Editing a minibinder against CutA

The surface this binder covered lay on the divalent-cation tolerance protein CutA from Methanosarcinaceae. It took in strands bearing aromatic and acidic side chains, the end of a helix with a lysine and an arginine, and a loop with an exposed backbone and an aspartate. All the structures and outcomes here were computed rather than measured, so take every effect on binding as a prediction.

The target's sequence: MFSIVYTTTKDEEEAKRIAHKLVEQKLAACVNMHPIDSIYMWEGKIEEDREIALSIKTTTCRVEAITECIKRMHSYDLPAIISWEIDGEEEYLKWISDSTTA

The starting minibinder, 92 residues long: NNDGNPSPHVSIERVIFHWIKTAPGLTEGQKERLLKQAEEVKKLRKAGGHDMIPVNEIHRKYAAQLRAAKTAAERYRVLFEMNQAILRELNQ

Modelled complex:
């Protein structure tokens, strides 16, 4: 089974640190990073920020370890860490499996 | 999550600055001492490389105590002790 893990960071520097760690440790096959605009409520006011979204391609059995890794590195008080299962083209999914095997 | 409002888009140091600036009844001298601690937390966090799980555990423990505080003296003590505990953790 294969999954995407999604998190967001305050800037590209933090996103790169997390992405590098996940790939180096073979927890993720790849991490897509892209700038996003976020709108949210904080302390009674609507905030608008730019953030970096990370889309992490992995096997489902790695999701728990990825979550712990992100929690150890992330700067936010409550980092968004959500995941869902995916299907895809067979050879691409095999590459994900091969890239996350020690 | 004891305060009911964890902050998904902001760093712990930004939350700490906010609490210091908004805590009722602190004197200017008390605020100044707390802000000095918070600036040191920010400086150490900017250097990076720390395990944030124990830092966040400290932060959440003291968040609950701050919510329960009923006097300015209690709020000052909680914030001061929290910042000291975080600084000890970051300096390991």
């Amino acid at each position: 089974m294969f999954s995407i893990v999604y998190t967001t960071t305050k800037d590209e520097e933090e996103a790169k640190r997390i992405a590098h760690k996940l790939v180096e440790q073979k927890l993720a096959a790849c991490v897509n990073m892209h700038p996003i605009d976020s709108i949210y409520m904080w302390e009674g006011k609507i905030e608008e920020d730019r953030e970096i979204a990370l889309s992490i391609k992995t096997t489902t059995c790695r999701v728990e370890a990825i979550t712990e890794c992100i929690k150890r590195m992330h700067s936010y008080d409550l980092p968004a860490i959500i995941s869902w299962e995916i299907d895809g083209e067979e050879e691409y999914l095999k590459w994900i499996s091969d890239s996350t095997t020690a | 999550n004891n305060d009911g409002n964890p902050s998904p888009h902001v760093s712990i140091e930004r939350v700490i600055f906010h609490w210091i600036k908004t805590a009722p009844g602190l004197t200017e001298g008390q605020k100044e001492r707390l802000l000095k601690q918070a600036e040191e937390v920010k400086k150490l966090r900017k250097a990076g490389g720390h395990d944030m799980i124990p830092v966040n555990e400290i932060h959440r423990k003291y968040a609950a105590q701050l919510r329960a505080a009923k006097t300015a003296a209690e709020r000052y003590r909680v914030l001061f002790e929290m910042n000291q505990a975080i600084l000890r953790e970051l300096n390991q």

A script chose the edits. Each variant was built on, and compared with, the best design up to that point, which I'll call the incumbent.

We began with H9->R. In a binder loop, H9 rested against the target's Y40 and hydrogen-bonded to its E51. The variant was predicted to bind less strongly. It had no reliable pose, so I can only suggest that the long arginine fitted poorly where a compact ring had sat.

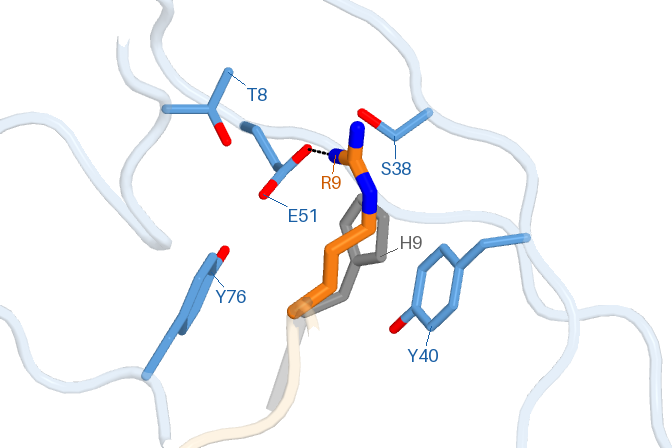
H9->R, with the old side chain in gray, the new one in orange, and target residues including Y40 and E51 in blue. Only one of the repeated predictions is pictured each time, with dashes for its possible hydrogen bonds; the text follows the consensus of the predictions, so the two can differ.

Next came N56->S, in the binder's third helix, where asparagine only grazed the target's Y76 and D77. The bottom line was about the same predicted binding, and the incumbent stayed. Serine's contacts were uncertain, but the asparagine probably had little to lose.

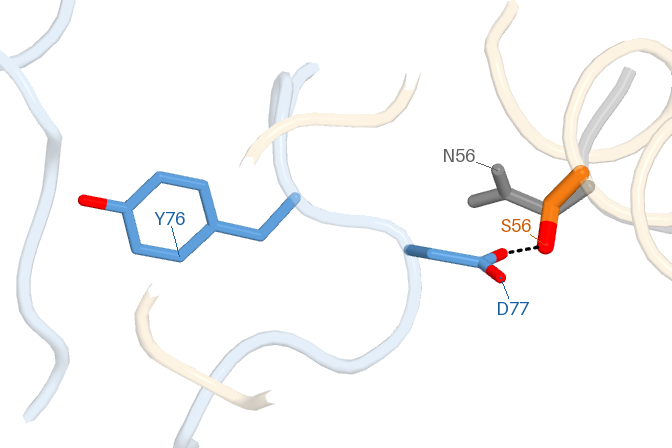
N56->S beside target residues Y76 and D77.

H9->Y put a larger ring in place of the histidine that met the target's Y40 and E51. In the model, this made the binder less sticky. No trustworthy pose emerged, though tyrosine may have been unable to reproduce histidine's hydrogen-bond geometry.

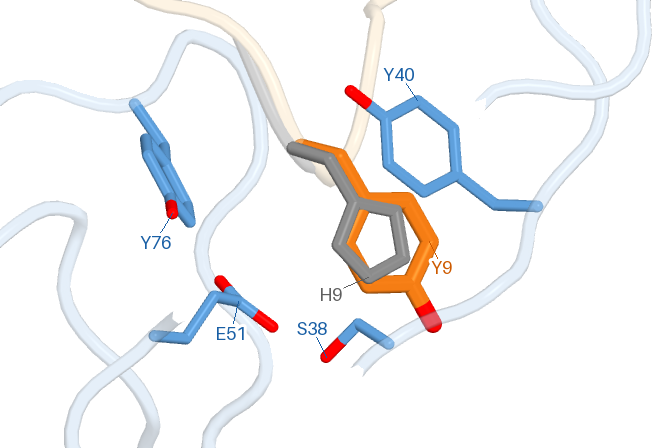
H9->Y among target residues S38, Y40, E51 and Y76.

R60->K changed a third-helix arginine that formed a salt bridge with the target's D77 and hydrogen-bonded to its backbone. This variant was expected to bind less strongly. Its placement was unresolved, but lysine kept the charge, so arginine's reach and forked tip may have mattered.

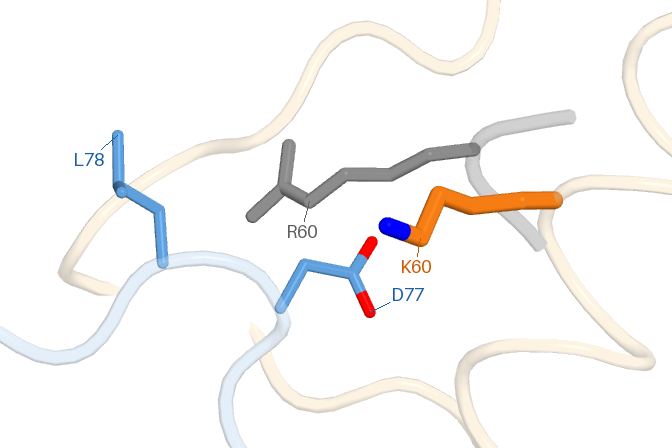
R60->K near target residues D77 and L78.

S11->T added a methyl group to a binder loop residue that just brushed the target's S75, Y76 and D77. The verdict was improved predicted binding, and this became the incumbent. Threonine settled against the target's K10 and Y76, while the binder's I12 gained a backbone-to-backbone hydrogen bond with target S75. The branched side chain plausibly filled a gap and steadied the loop.

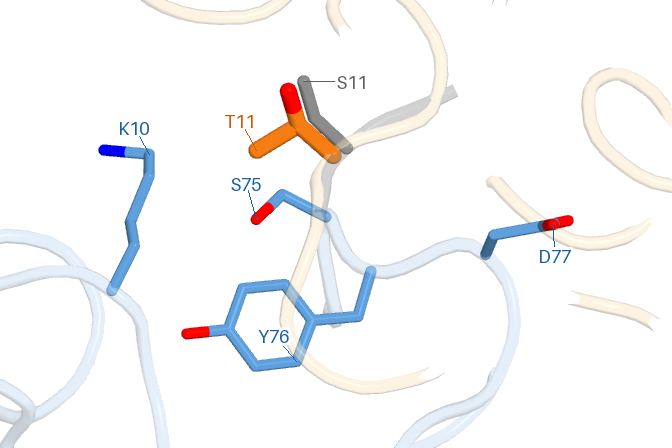
S11->T with target residues K10, S75, Y76 and D77.

D51->Y replaced a binder loop aspartate that lay against the target's R72 and formed a salt bridge with it. The edit left the binder less sticky, as computed. The pose was uncertain, but giving up a charge pair for a bulky neutral ring was a likely cost.

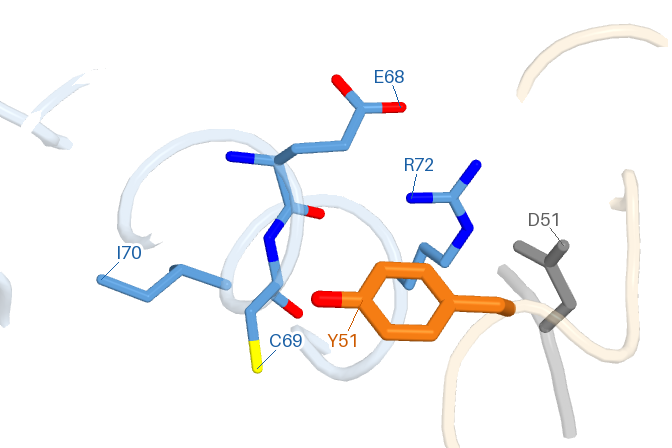
D51->Y laid onto the earlier design's pose, near target residues including E68 and R72.

N56->K put a long, positive side chain where the binder's asparagine skimmed the target's Y76 and D77. The variant was predicted to bind more strongly and was carried forward. Lysine hydrogen-bonded to the backbone of the target's H74 and Y76, presumably reaching carbonyl oxygens too distant for asparagine or serine. That apparently outweighed two side effects: binder H59 lost a hydrogen bond to target D77, and binder R14 came close to the similarly charged target K10.

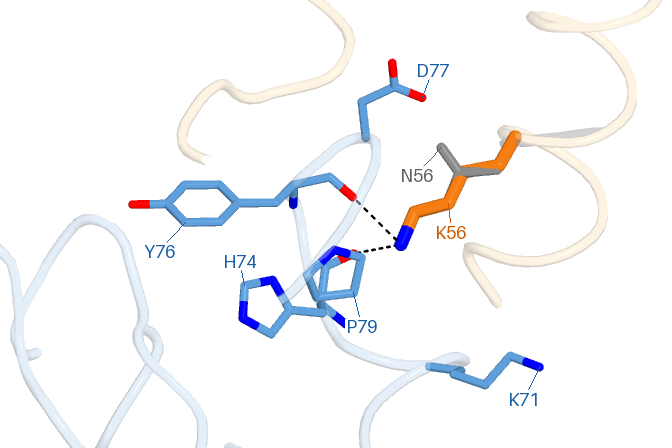
N56->K facing target residues including H74, Y76 and D77.

H59->K, a turn further along the same helix, replaced a histidine now scarcely in contact with the target's D77. The upshot was improved modelled binding and a new incumbent. Lysine formed a salt bridge with that aspartate, likely helped by carrying a full charge where histidine is mostly neutral. Binder R14 also ceased to crowd target K10, although binder K21 lost a salt bridge to target E43, and binder R60 lost its hydrogen bond to the target's D77 backbone.

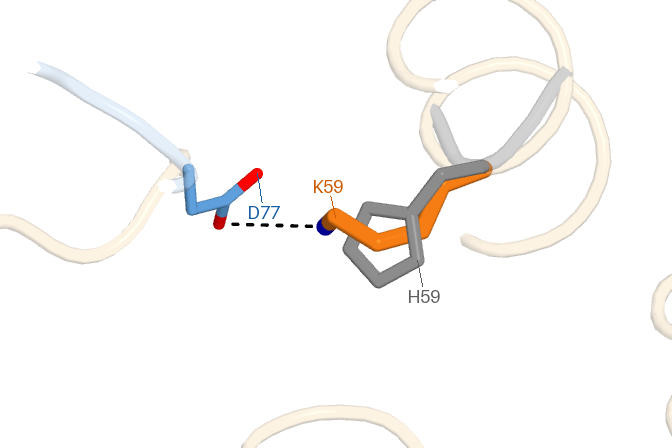
H59->K next to target residue D77.

S7->P + K59->F changed two binder positions. In the loop, S7 hydrogen-bonded to the target's W42 and, through its backbone, to D77 and L78, while K59 held the salt bridge to target D77. Together the edits made the binder far less sticky in the prediction. Proline leaned on the target's Y40 and W42, and phenylalanine on its D77, but those polar links were gone, as was the backbone bond from binder V10 to target D77. Nonpolar contact seemed a poor substitute, though this variant could not apportion the blame.

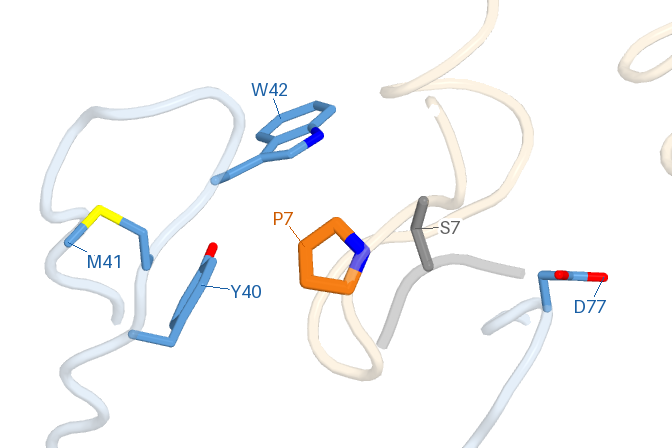
S7->P with target residues Y40, M41, W42 and D77.

T11->S took the methyl group back off the binder's threonine, which by then touched the target's K10, S75 and Y76. This variant was predicted to bind far less strongly. Serine kept only the S75 contact. Binder S7 also lost its backbone bond to target D77, and binder P8 its contact with target L78, supporting the idea that threonine held the surrounding loop in place.

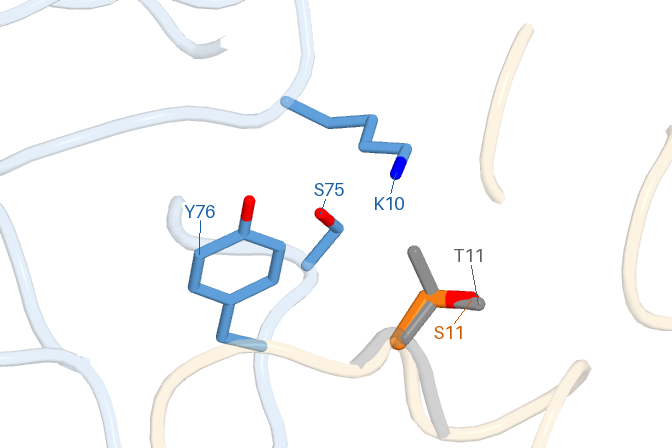
T11->S beside target residues K10, S75 and Y76.

H9->V tried a small hydrophobic residue in place of the histidine that engaged the target's Y40 and E51. The bottom line was much poorer predicted binding. Valine still touched Y40 but could not hydrogen-bond to E51, suggesting that contact with the target's ring was not enough.

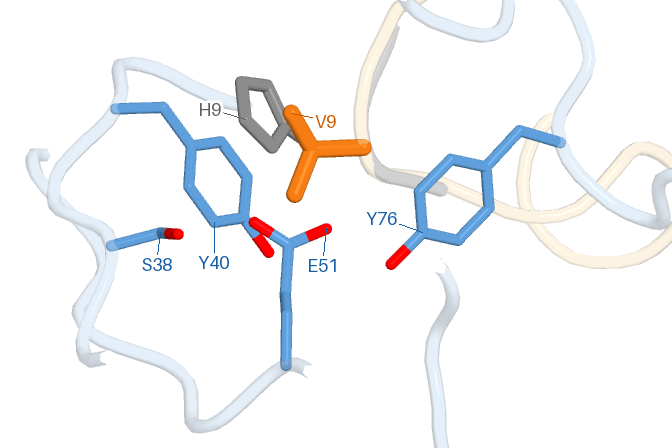
H9->V among target residues S38, Y40, E51 and Y76.

R14->K + K56->R exchanged two basic residues. R14, in the binder's first helix, lay against the target's W42 and paired with its E47, while K56 bonded to the target backbone at H74 and Y76. In the model, the pair made the binder stickier, and both edits were kept. K14 lost the salt bridge and hardly reached W42. R56, however, retained lysine's bonds, added one to the backbone of target K71, and nestled against target P79. Arginine's broad array of hydrogen-bond donors offered a plausible explanation, but neither edit was tested alone.

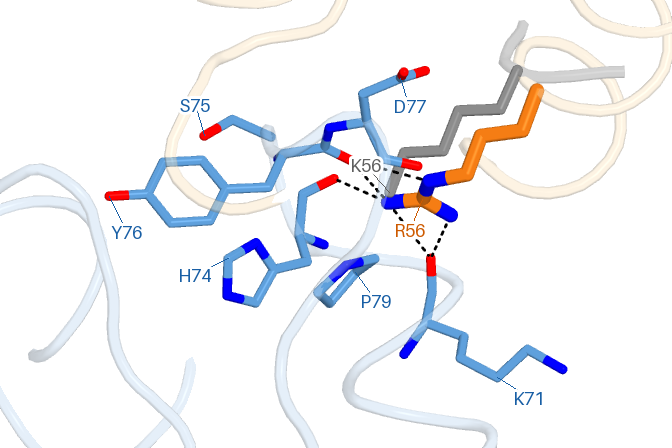
K56->R facing target residues including K71, H74, Y76 and P79.

H9->R was then tried on this incumbent, whose histidine still met the target's Y40 and E51. The variant was expected to bind far less strongly. Yet arginine kept the Y40 contact and formed a salt bridge with E51, so the contacts did not explain the loss. Alongside tyrosine and valine, it suggested a site needing histidine's particular size and bonding geometry.

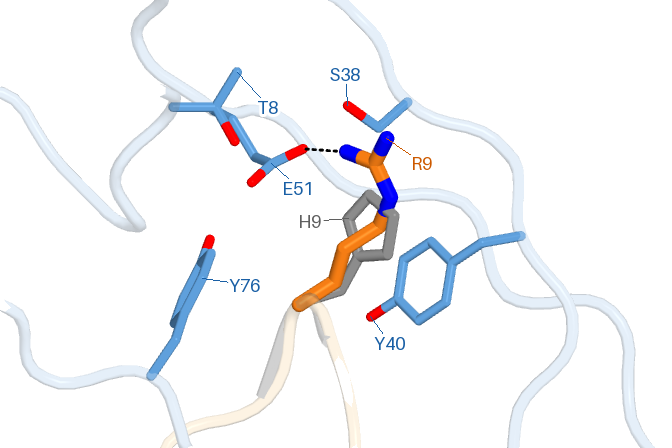
H9->R with target residues T8, S38, Y40, E51 and Y76.

V10->L + R56->K came next. In the binder loop, V10 touched the target's W42 and paired backbones with its D77, while R56 engaged the target's K71, H74, Y76 and P79. The verdict was much poorer computed binding. Leucine kept valine's contacts, whereas lysine gave up K71 and P79. That fitted a preference for arginine at binder position 56, but the larger leucine could also have strained the loop.

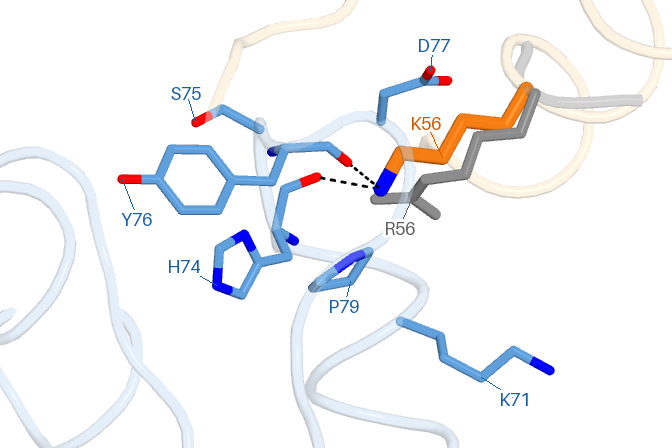
R56->K near target residues including K71, H74, Y76 and P79.

S7->P, on its own, replaced a binder serine that now rested on the target's W42 and bonded through its backbone to the target's D77 and L78. This rendered the binder far less sticky, as modelled. Proline touched W42 and D77 and preserved the bond to L78, but the bond to D77 vanished. Proline has no backbone amide hydrogen to donate, which may have hurt both variants that carried it.

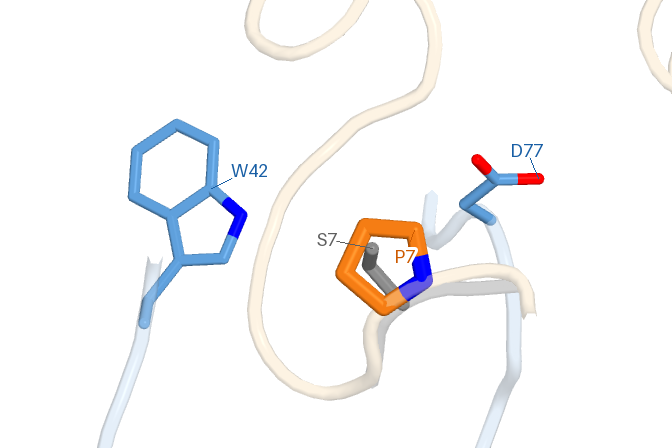
S7->P beside target residues W42 and D77.

R45->Y replaced an arginine in the binder's second helix that lay against the target's S75. The variant was predicted to bind less strongly, and the incumbent stood. Tyrosine touched the same serine, so the contacts offered no clear reason.

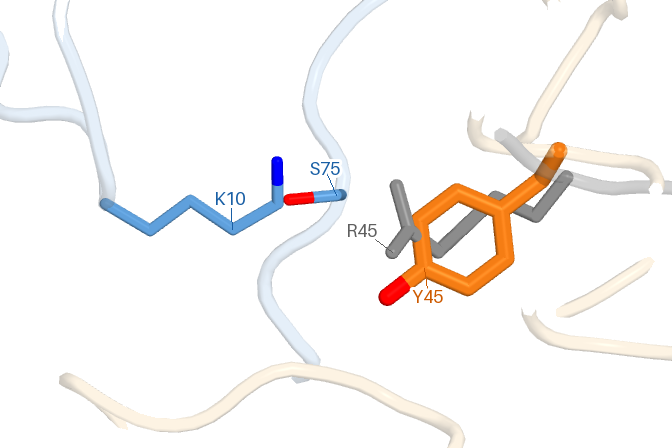
R45->Y with target residues K10 and S75.

The best design overall therefore carried S11->T + R14->K + N56->R + H59->K. It was predicted to bind far better than the start, and its interface was modelled with confidence.

Its sequence: NNDGNPSPHVTIEKVIFHWIKTAPGLTEGQKERLLKQAEEVKKLRKAGGHDMIPVREIKRKYAAQLRAAKTAAERYRVLFEMNQAILRELNQ

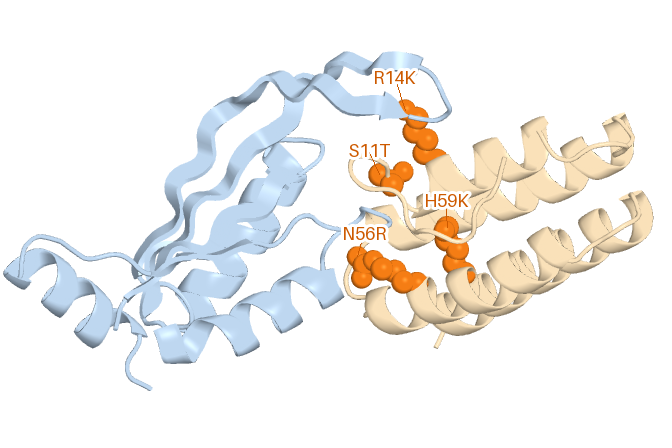
The whole final complex, with the target in pale blue, the binder in pale orange, and side chains that differ from the start as orange spheres.

So what did this target want from a binder? The predictions favored a binder loop, from P6 into the first helix at I12, that hydrogen-bonded through its backbone to the target's S75, D77 and L78. Within it they favored serine at 7, histidine at 9 against the target's Y40 and E51, and threonine at 11 against its S75 and Y76. The binder's V10, V15 and H18 covered target W42, though none was edited in isolation.

Across the rest of the interface, the predictions favored a long, positive hydrogen-bond donor at binder position 56, probably best as arginine, to reach the target's exposed backbone. They also favored lysine at 59 opposite target D77, aspartate at 51 opposite target R72, and arginine at 45. Arginine beat lysine at 60 early on, although it was no longer among the contacts in the best design. The things to avoid in the binder, by these predictions, were proline at 7, serine at 11, tyrosine at 45 or 51, and replacing H9, even with a residue whose charge complemented the target.